A helix bearing prolines and leucines, flanked by charged side chains and a neighbouring strand surface, poses a mixed chemical problem: a binder must cover nonpolar patches without stranding polar groups away from water. The target here is a DUF4936 domain-containing protein from Aquitalea, and the binder is a nanobody. All structures and outcomes described are computed predictions, with none measured in the laboratory.

Target sequence: MISDFALLQSLQTIEESQPMSCELYVYYKICPEQAPLLLPRLRQMQAGLSAHGVQASLLCRQDEAQQDGLHTWMEVYRQVSDARMFTRQLQQALCDCGLDQVLTARHAEWFVPVAGEERQSRRRE

Starting nanobody: QVQLVESGGGLVQAGGSLRLSCAASGATSGIKAYTWFRQAPGKEREFVAAVLVKGGYTTYLPSVKGRFTISRDNAKNTVYLQMSSLKPEDTAVYYCGGVELSPSNKYKLKDYWGQGTQVTVSS

The predicted pose of the binder on its target:
Amino acid sequence: MISDFALLQSLQTIEESQPMSCELYVYYKICPEQAPLLLPRLRQMQAGLSAHGVQASLLCRQDEAQQDGLHTWMEVYRQVSDARMFTRQLQQALCDCGLDQVLTARHAEWFVPVAGEERQSRRRE
Amino acid sequence: QVQLVESGGGLVQAGGSLRLSCAASGATSGIKAYTWFRQAPGKEREFVAAVLVKGGYTTYLPSVKGRFTISRDNAKNTVYLQMSSLKPEDTAVYYCGGVELSPSNKYKLKDYWGQGTQVTVSS
């Protein structure tokens, strides 16, 4: 249910009030037989997006094998410092890889650290 | 090990045609899909076309759909990209790719890439 415009408007408000990096989680359903067509395109898309220090990964839900035959995949983008710019870059990368017309039911959610939290706070607080 | 070798690139005038070839050799039985990507100077690598080995399903970047056709010759282990109605914006190095999925881990992916072949479309 997320339009790019509505997502951008929400993130503009958050970014102006928060200097910390953001994380984006994008998920959708995939037919497993299509994985060989999708995985190399997603890998290339994510490699190109990493040029700005963004950490990207691709996950699948662990125990989905018998439901309707579809699997849930999740793209994860961490250390996003400019969410508005990244949203535009992500849309362009989808188009460059021909994924924008194939992955049409993408659900996107932005997250920020809880106030006062550090990423990877192995050293005590 | 899989080796992919592209050929058929060159200089062509706008509106012209070229056919790229990608010869696959080595242990290709695990390849599930073949792809074409391209990269113009100063731009990100861009998907062009792909074909599934099983069933032959094809997919294309929208801007080349109707102008480009990906195909395979199983006997020669060769993948083709027939390019027609070429435009200056199609100028790029074109890379052939092969996708292998592990039999023991359905999403452990290994990509094979060729060295690329230059296509230059003059106006």

Residues are numbered sequentially along each chain, not by an antibody scheme. Every mutation is in the nanobody, and each variant is built on and compared with the template, the best design so far.

Q: What does Lys32→Leu do in CDR1?

A: Predicted affinity decreases sharply. Lys32 rests against the target's Pro36, whereas the leucine variant has no dependable pose. Leucine might seem a natural partner for proline, so this contact alone does not explain the loss.

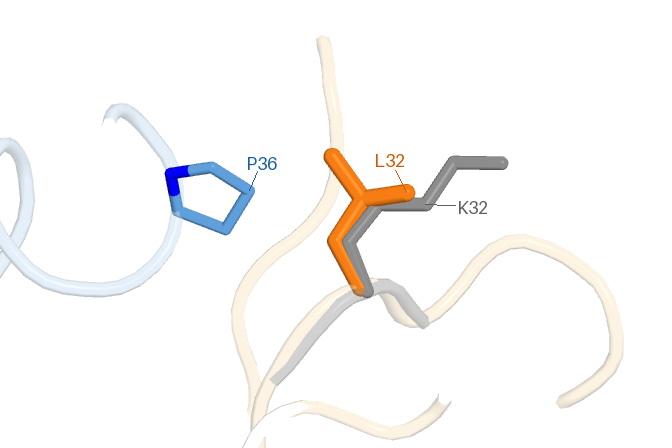
Lys32→Leu is overlaid on the template's pose beside target Pro36, with the old side chain gray, the new one orange and target residues blue. Dashes in these pictures mark polar contacts in a single prediction; some don't hold up in repeat predictions, and the text doesn't count them.

Q: How does Leu109→Tyr + Asp111→Glu fare in CDR3?

A: The modelled interface improves greatly, and this variant becomes the template. Leu109 lay against the target's Leu39 and Arg43; tyrosine lies against Ala35 and Leu39. Glu111 keeps the salt bridge to target Arg43 and also reaches Pro40. Nearby, binder Tyr107 gains target Gln62 but loses Trp73 and its hydrogen bond to His71, while binder Leu52 leaves Pro36. A broader ring and a longer acid may cover the helix better, but neither can be credited alone.

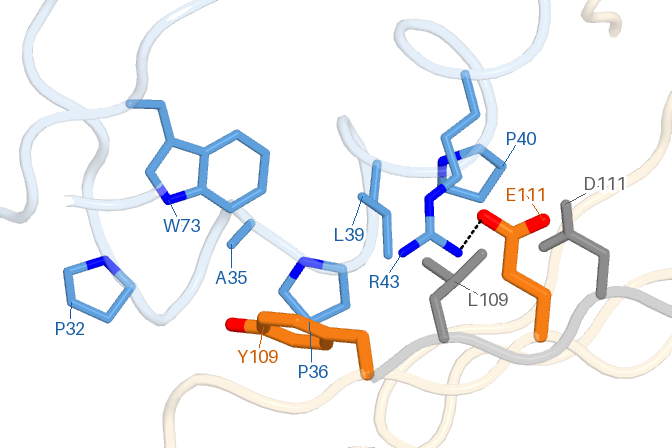
Leu109→Tyr + Asp111→Glu is shown with target Ala35, Leu39, Pro40 and Arg43.

Q: What follows from Leu52→Ile + Tyr107→Phe?

A: The pair is predicted to impair binding. Ile52 in CDR2 still meets the target's Leu37, and Phe107 retains tyrosine's partners, Cys60, Gln62 and His71. The unchanged contacts leave the decline unexplained.

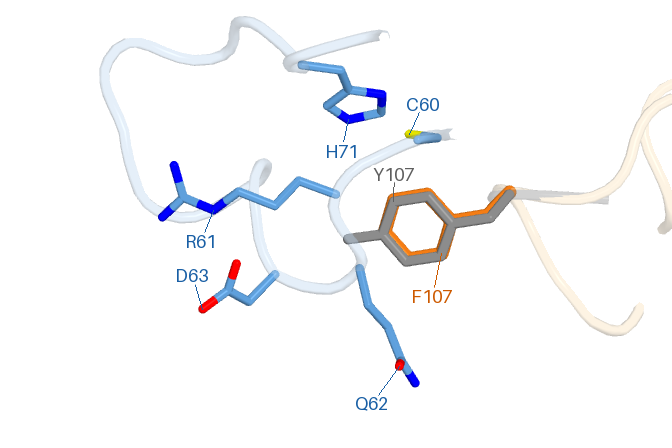
The Tyr107→Phe mutation is shown with target Cys60, Gln62 and His71.

Q: And Leu52→Glu + Glu111→Asp?

A: The modelled interface deteriorates severely, with no reliable placement of the nanobody. A charge replaces the leucine covering target Leu37, and the acid touching Pro40 and Arg43 is shortened. The starting design accommodated Asp111, making Glu52 the likelier cause, though it is not isolated.

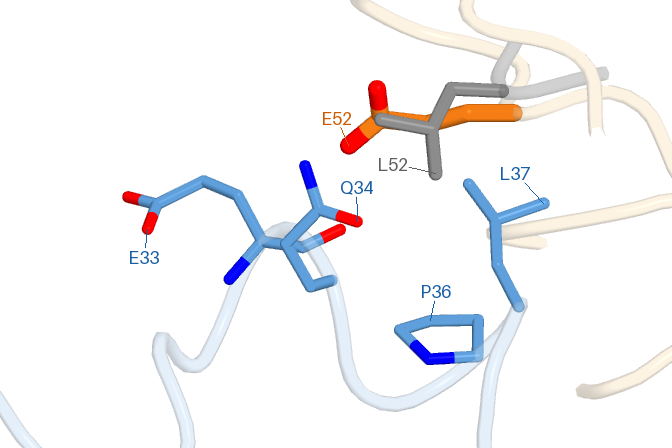
The Leu52→Glu mutation is shown near target Glu33, Pro36 and Leu37.

Q: What is the effect of Ala50→Tyr + Val99→Glu?

A: Predicted affinity drops steeply, and no convincing complex forms. Ala50 in CDR2 only grazes the target's Leu37, while Val99 in CDR3 sits on Pro36 and Pro40. The large ring may crowd the helix, or the acid may be poorly solvated against the prolines.

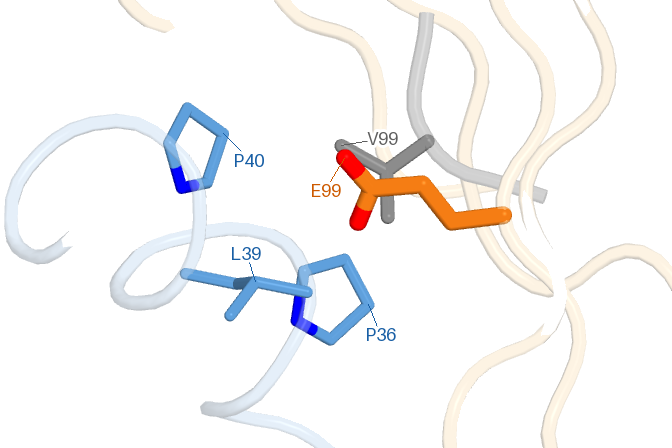
The Val99→Glu mutation is shown with target Pro36, Leu39 and Pro40.

Q: How does Val99→Lys + Glu111→His compare?

A: It is predicted to impair binding greatly, and its pose is uncertain. Lysine brings a charge to valine's place on the target prolines, and histidine removes the acid paired with target Arg43. Either could be responsible.

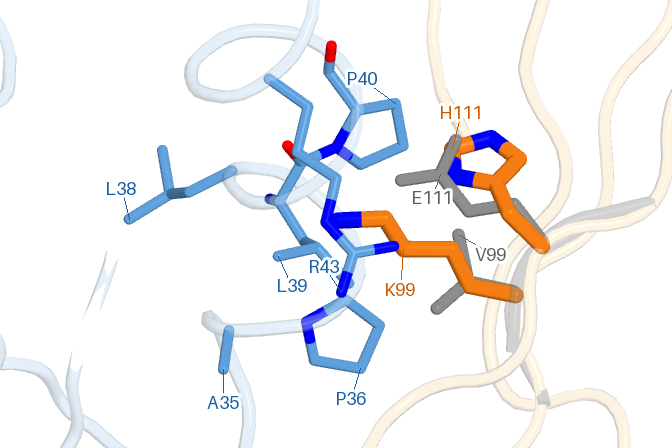
Val99→Lys + Glu111→His is overlaid on the template's pose near target Pro36, Pro40 and Arg43.

Q: What happens with Val51→Leu in CDR2?

A: Predicted affinity is essentially unchanged, and the template stays. Both side chains merely brush the target's Leu37, so the extra carbon apparently adds little to the interface.

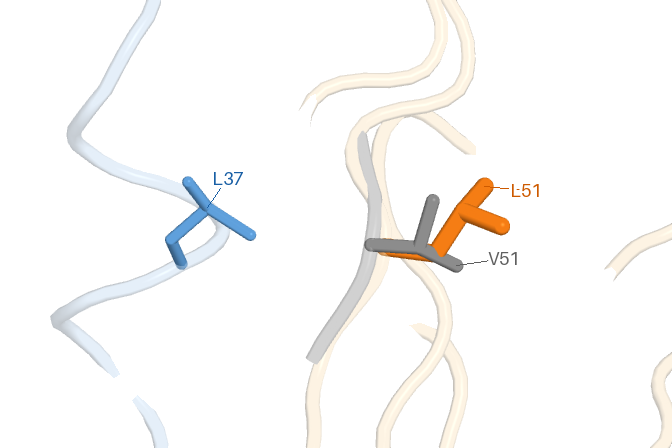
Val51→Leu is shown beside target Leu37.

Q: What about Leu52→Tyr?

A: The modelled interface deteriorates drastically. Leucine's contact with target Leu37 gives way to a complex with no settled arrangement. This single mutation suggests that the spot needs a particular shape, which a large, flat ring does not supply.

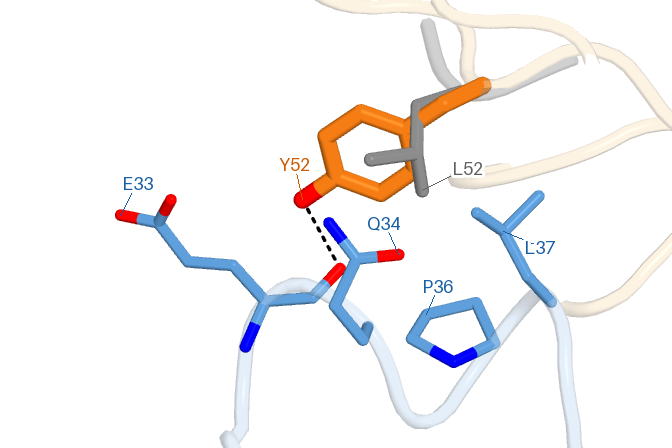
Leu52→Tyr is shown near target Glu33, Pro36 and Leu37.

Q: What does Leu101→Arg do in CDR3?

A: Predicted affinity increases, and the variant becomes the template. Leu101 had no consistent target contact in the previous template; arginine just reaches the target's Pro32, and binder Glu111 gains contact with Leu39. A charged residue may suit this peripheral position better than leucine, although such small contact changes explain the gain only partly.

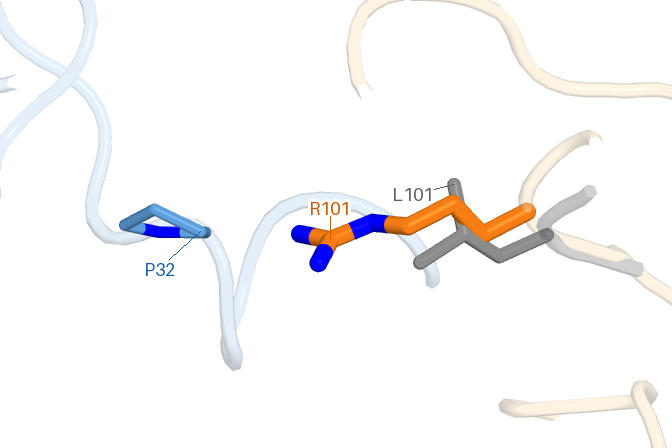
Leu101→Arg is shown beside target Pro32.

Q: How does Tyr107→Phe fare on its own?

A: The modelled interface holds about steady, so tyrosine stays. Phenylalanine keeps the contacts with target Cys60, Gln62 and His71 but loses the hydrogen bond that tyrosine makes to the Gln62 backbone in this template. The ring seems to matter more than the hydroxyl. This also points to Ile52 as the problem in the earlier pair, though that had a different template.

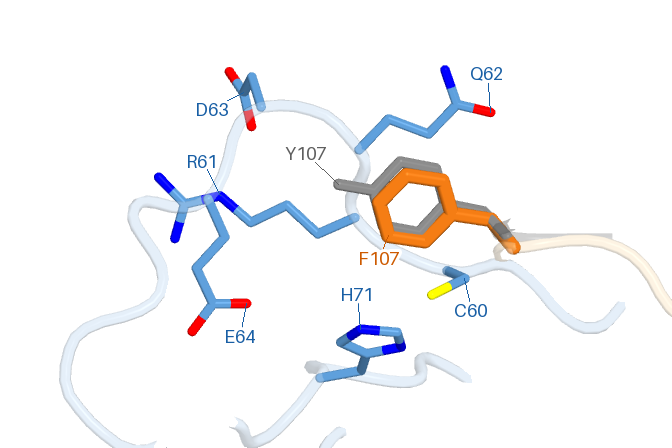
Tyr107→Phe is shown with target Cys60, Gln62 and His71.

Q: What comes of Tyr109→Pro?

A: Predicted affinity falls heavily, and the pose becomes unreliable. In this template, Tyr109 spans the target's Ala35, Pro36, Leu39 and Trp73. Proline probably cannot cover that surface, and its constrained backbone may also distort CDR3.

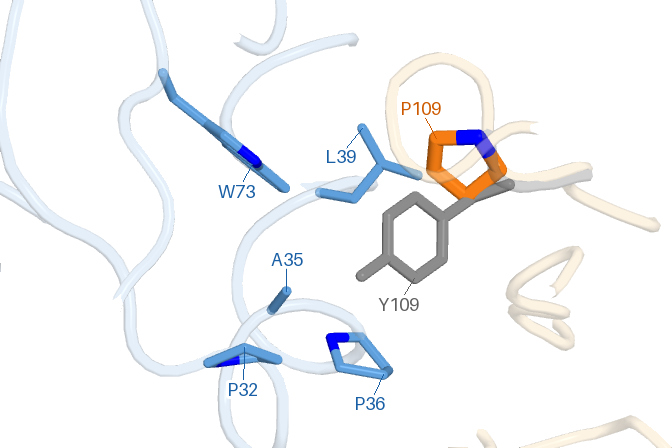
Tyr109→Pro is overlaid on the template's pose near target Ala35, Pro36, Leu39 and Trp73.

Q: And Leu52→Gln + Tyr107→Gln?

A: Together they are predicted to impair binding severely, leaving no trustworthy pose. Flexible amides replace both the leucine on target Leu37 and the ring on Cys60, Gln62 and His71. Lost nonpolar packing is a plausible cause, but the two shares cannot be separated.

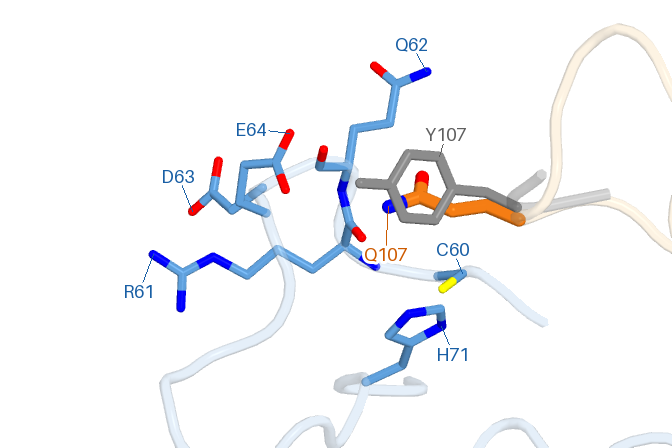
The Tyr107→Gln mutation is overlaid on the template's pose near target Cys60, Gln62 and His71.

Q: What is the result of Val51→Asp?

A: The modelled interface deteriorates. Aspartate skims target Leu37 just as valine does, so contacts offer no explanation. Since leucine was tolerated here, a nonpolar side chain may help support CDR2 from within the nanobody.

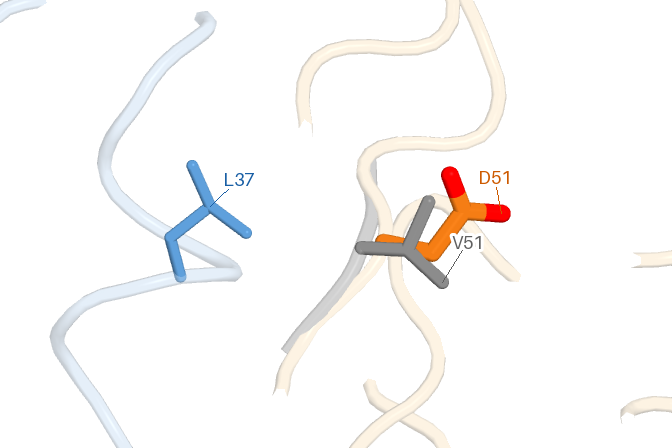
Val51→Asp is shown beside target Leu37.

Q: How does Ala33→Tyr + Lys54→His turn out?

A: Predicted affinity decreases greatly, with no well-defined complex. Ala33 in CDR1 fits against the target's Pro36, where tyrosine may lack room. Lys54 in CDR2 forms a salt bridge with target Glu33, which a mostly neutral histidine is unlikely to preserve. Either mutation could account for the loss.

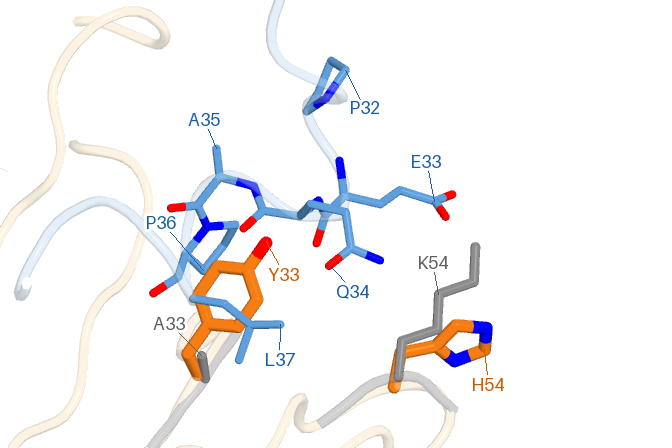
Ala33→Tyr + Lys54→His is overlaid on the template's pose near target Glu33 and Pro36.

Q: What does Ala50→Ile do?

A: It is predicted to impair binding by a wide margin. Alanine scarcely reaches target Leu37, whereas isoleucine presses on both Leu37 and Pro40, and the binder's framework Trp113 loses its hold on Pro40. The added bulk may push the helix out of its seat, so a new contact need not mean a better fit.

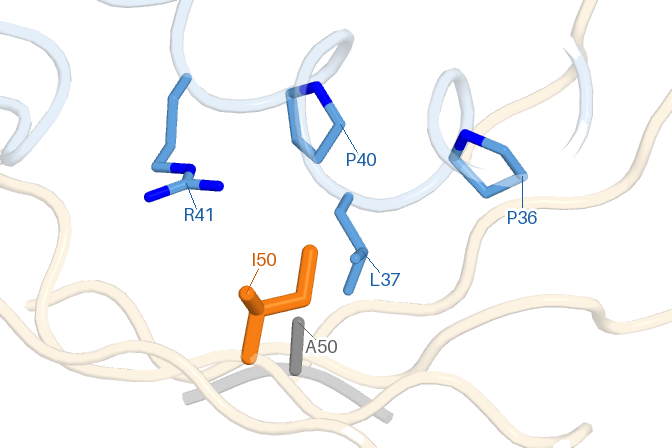
Ala50→Ile is shown with target Leu37 and Pro40.

Q: What happens with Tyr107→His?

A: Predicted affinity decreases. Histidine keeps the contact with target Cys60 but loses Gln62 and His71, along with the backbone hydrogen bond. Because phenylalanine was tolerated without that bond, the smaller, more polar ring is the likelier cause.

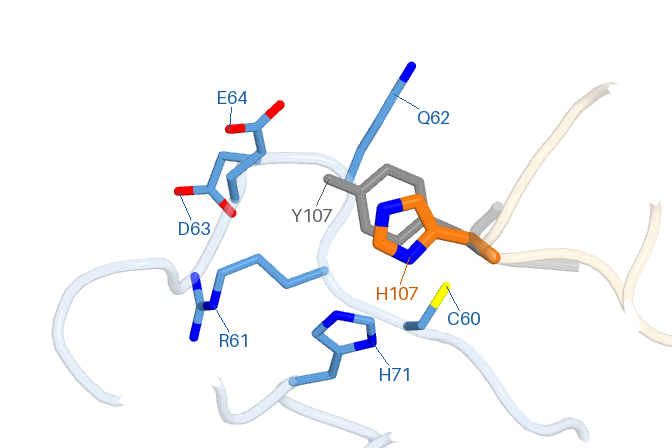
Tyr107→His is shown with target Cys60, Gln62 and His71.

Q: What follows from Ala33→Ile + Tyr107→Ser?

A: The modelled interface deteriorates sharply, and the nanobody finds no credible pose. Isoleucine adds bulk against target Pro36, while serine removes the ring covering Cys60, Gln62 and His71. Crowding and lost coverage could both contribute.

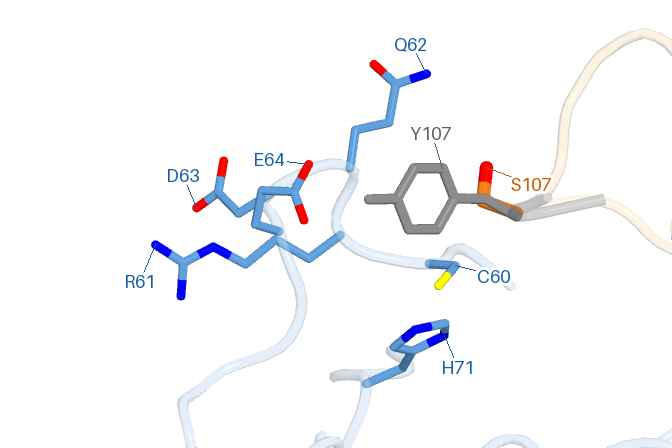
The Tyr107→Ser mutation is overlaid on the template's pose near target Cys60, Gln62 and His71.

The best design overall carries Leu101→Arg + Leu109→Tyr + Asp111→Glu. Its predicted binding is far better than that of the starting nanobody, with moderate confidence in the modelled interface.

Final nanobody: QVQLVESGGGLVQAGGSLRLSCAASGATSGIKAYTWFRQAPGKEREFVAAVLVKGGYTTYLPSVKGRFTISRDNAKNTVYLQMSSLKPEDTAVYYCGGVERSPSNKYKYKEYWGQGTQVTVSS

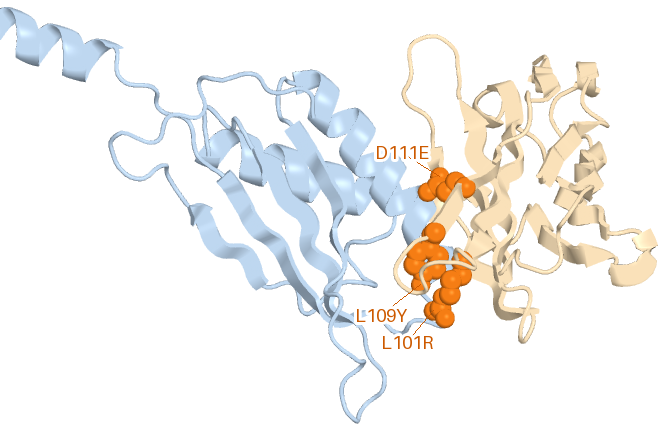
The whole final complex is shown with the target pale blue, the binder pale orange and the side chains that differ from the start as orange spheres.

The predictions favor close nonpolar coverage of the target helix from Ala35 to Pro40. That means binder Tyr109 across Ala35, Pro36, Leu39 and Trp73, Leu52 on Leu37, and Val99 on the two prolines, with framework Phe37 and Trp113 also meeting Pro40. On the adjoining surface of Cys60, Gln62 and His71, binder position 107 is best served by tyrosine or phenylalanine.

Around this core, the predictions favor keeping binder Lys32, Arg101 and Glu111, although the final model shows Glu111 against target Leu39 and Pro40 without its earlier salt bridge. Binder Lys54 and Lys106 pair with target Glu33 and Glu64, but neither is tested alone. The changes to avoid are bulk at binder position 50, an acid at 51, departures from leucine at 52, smaller polar residues at 107 and proline at 109. Bulk at 33 and charge at 99 also look unfavorable, though that evidence comes only from paired mutations.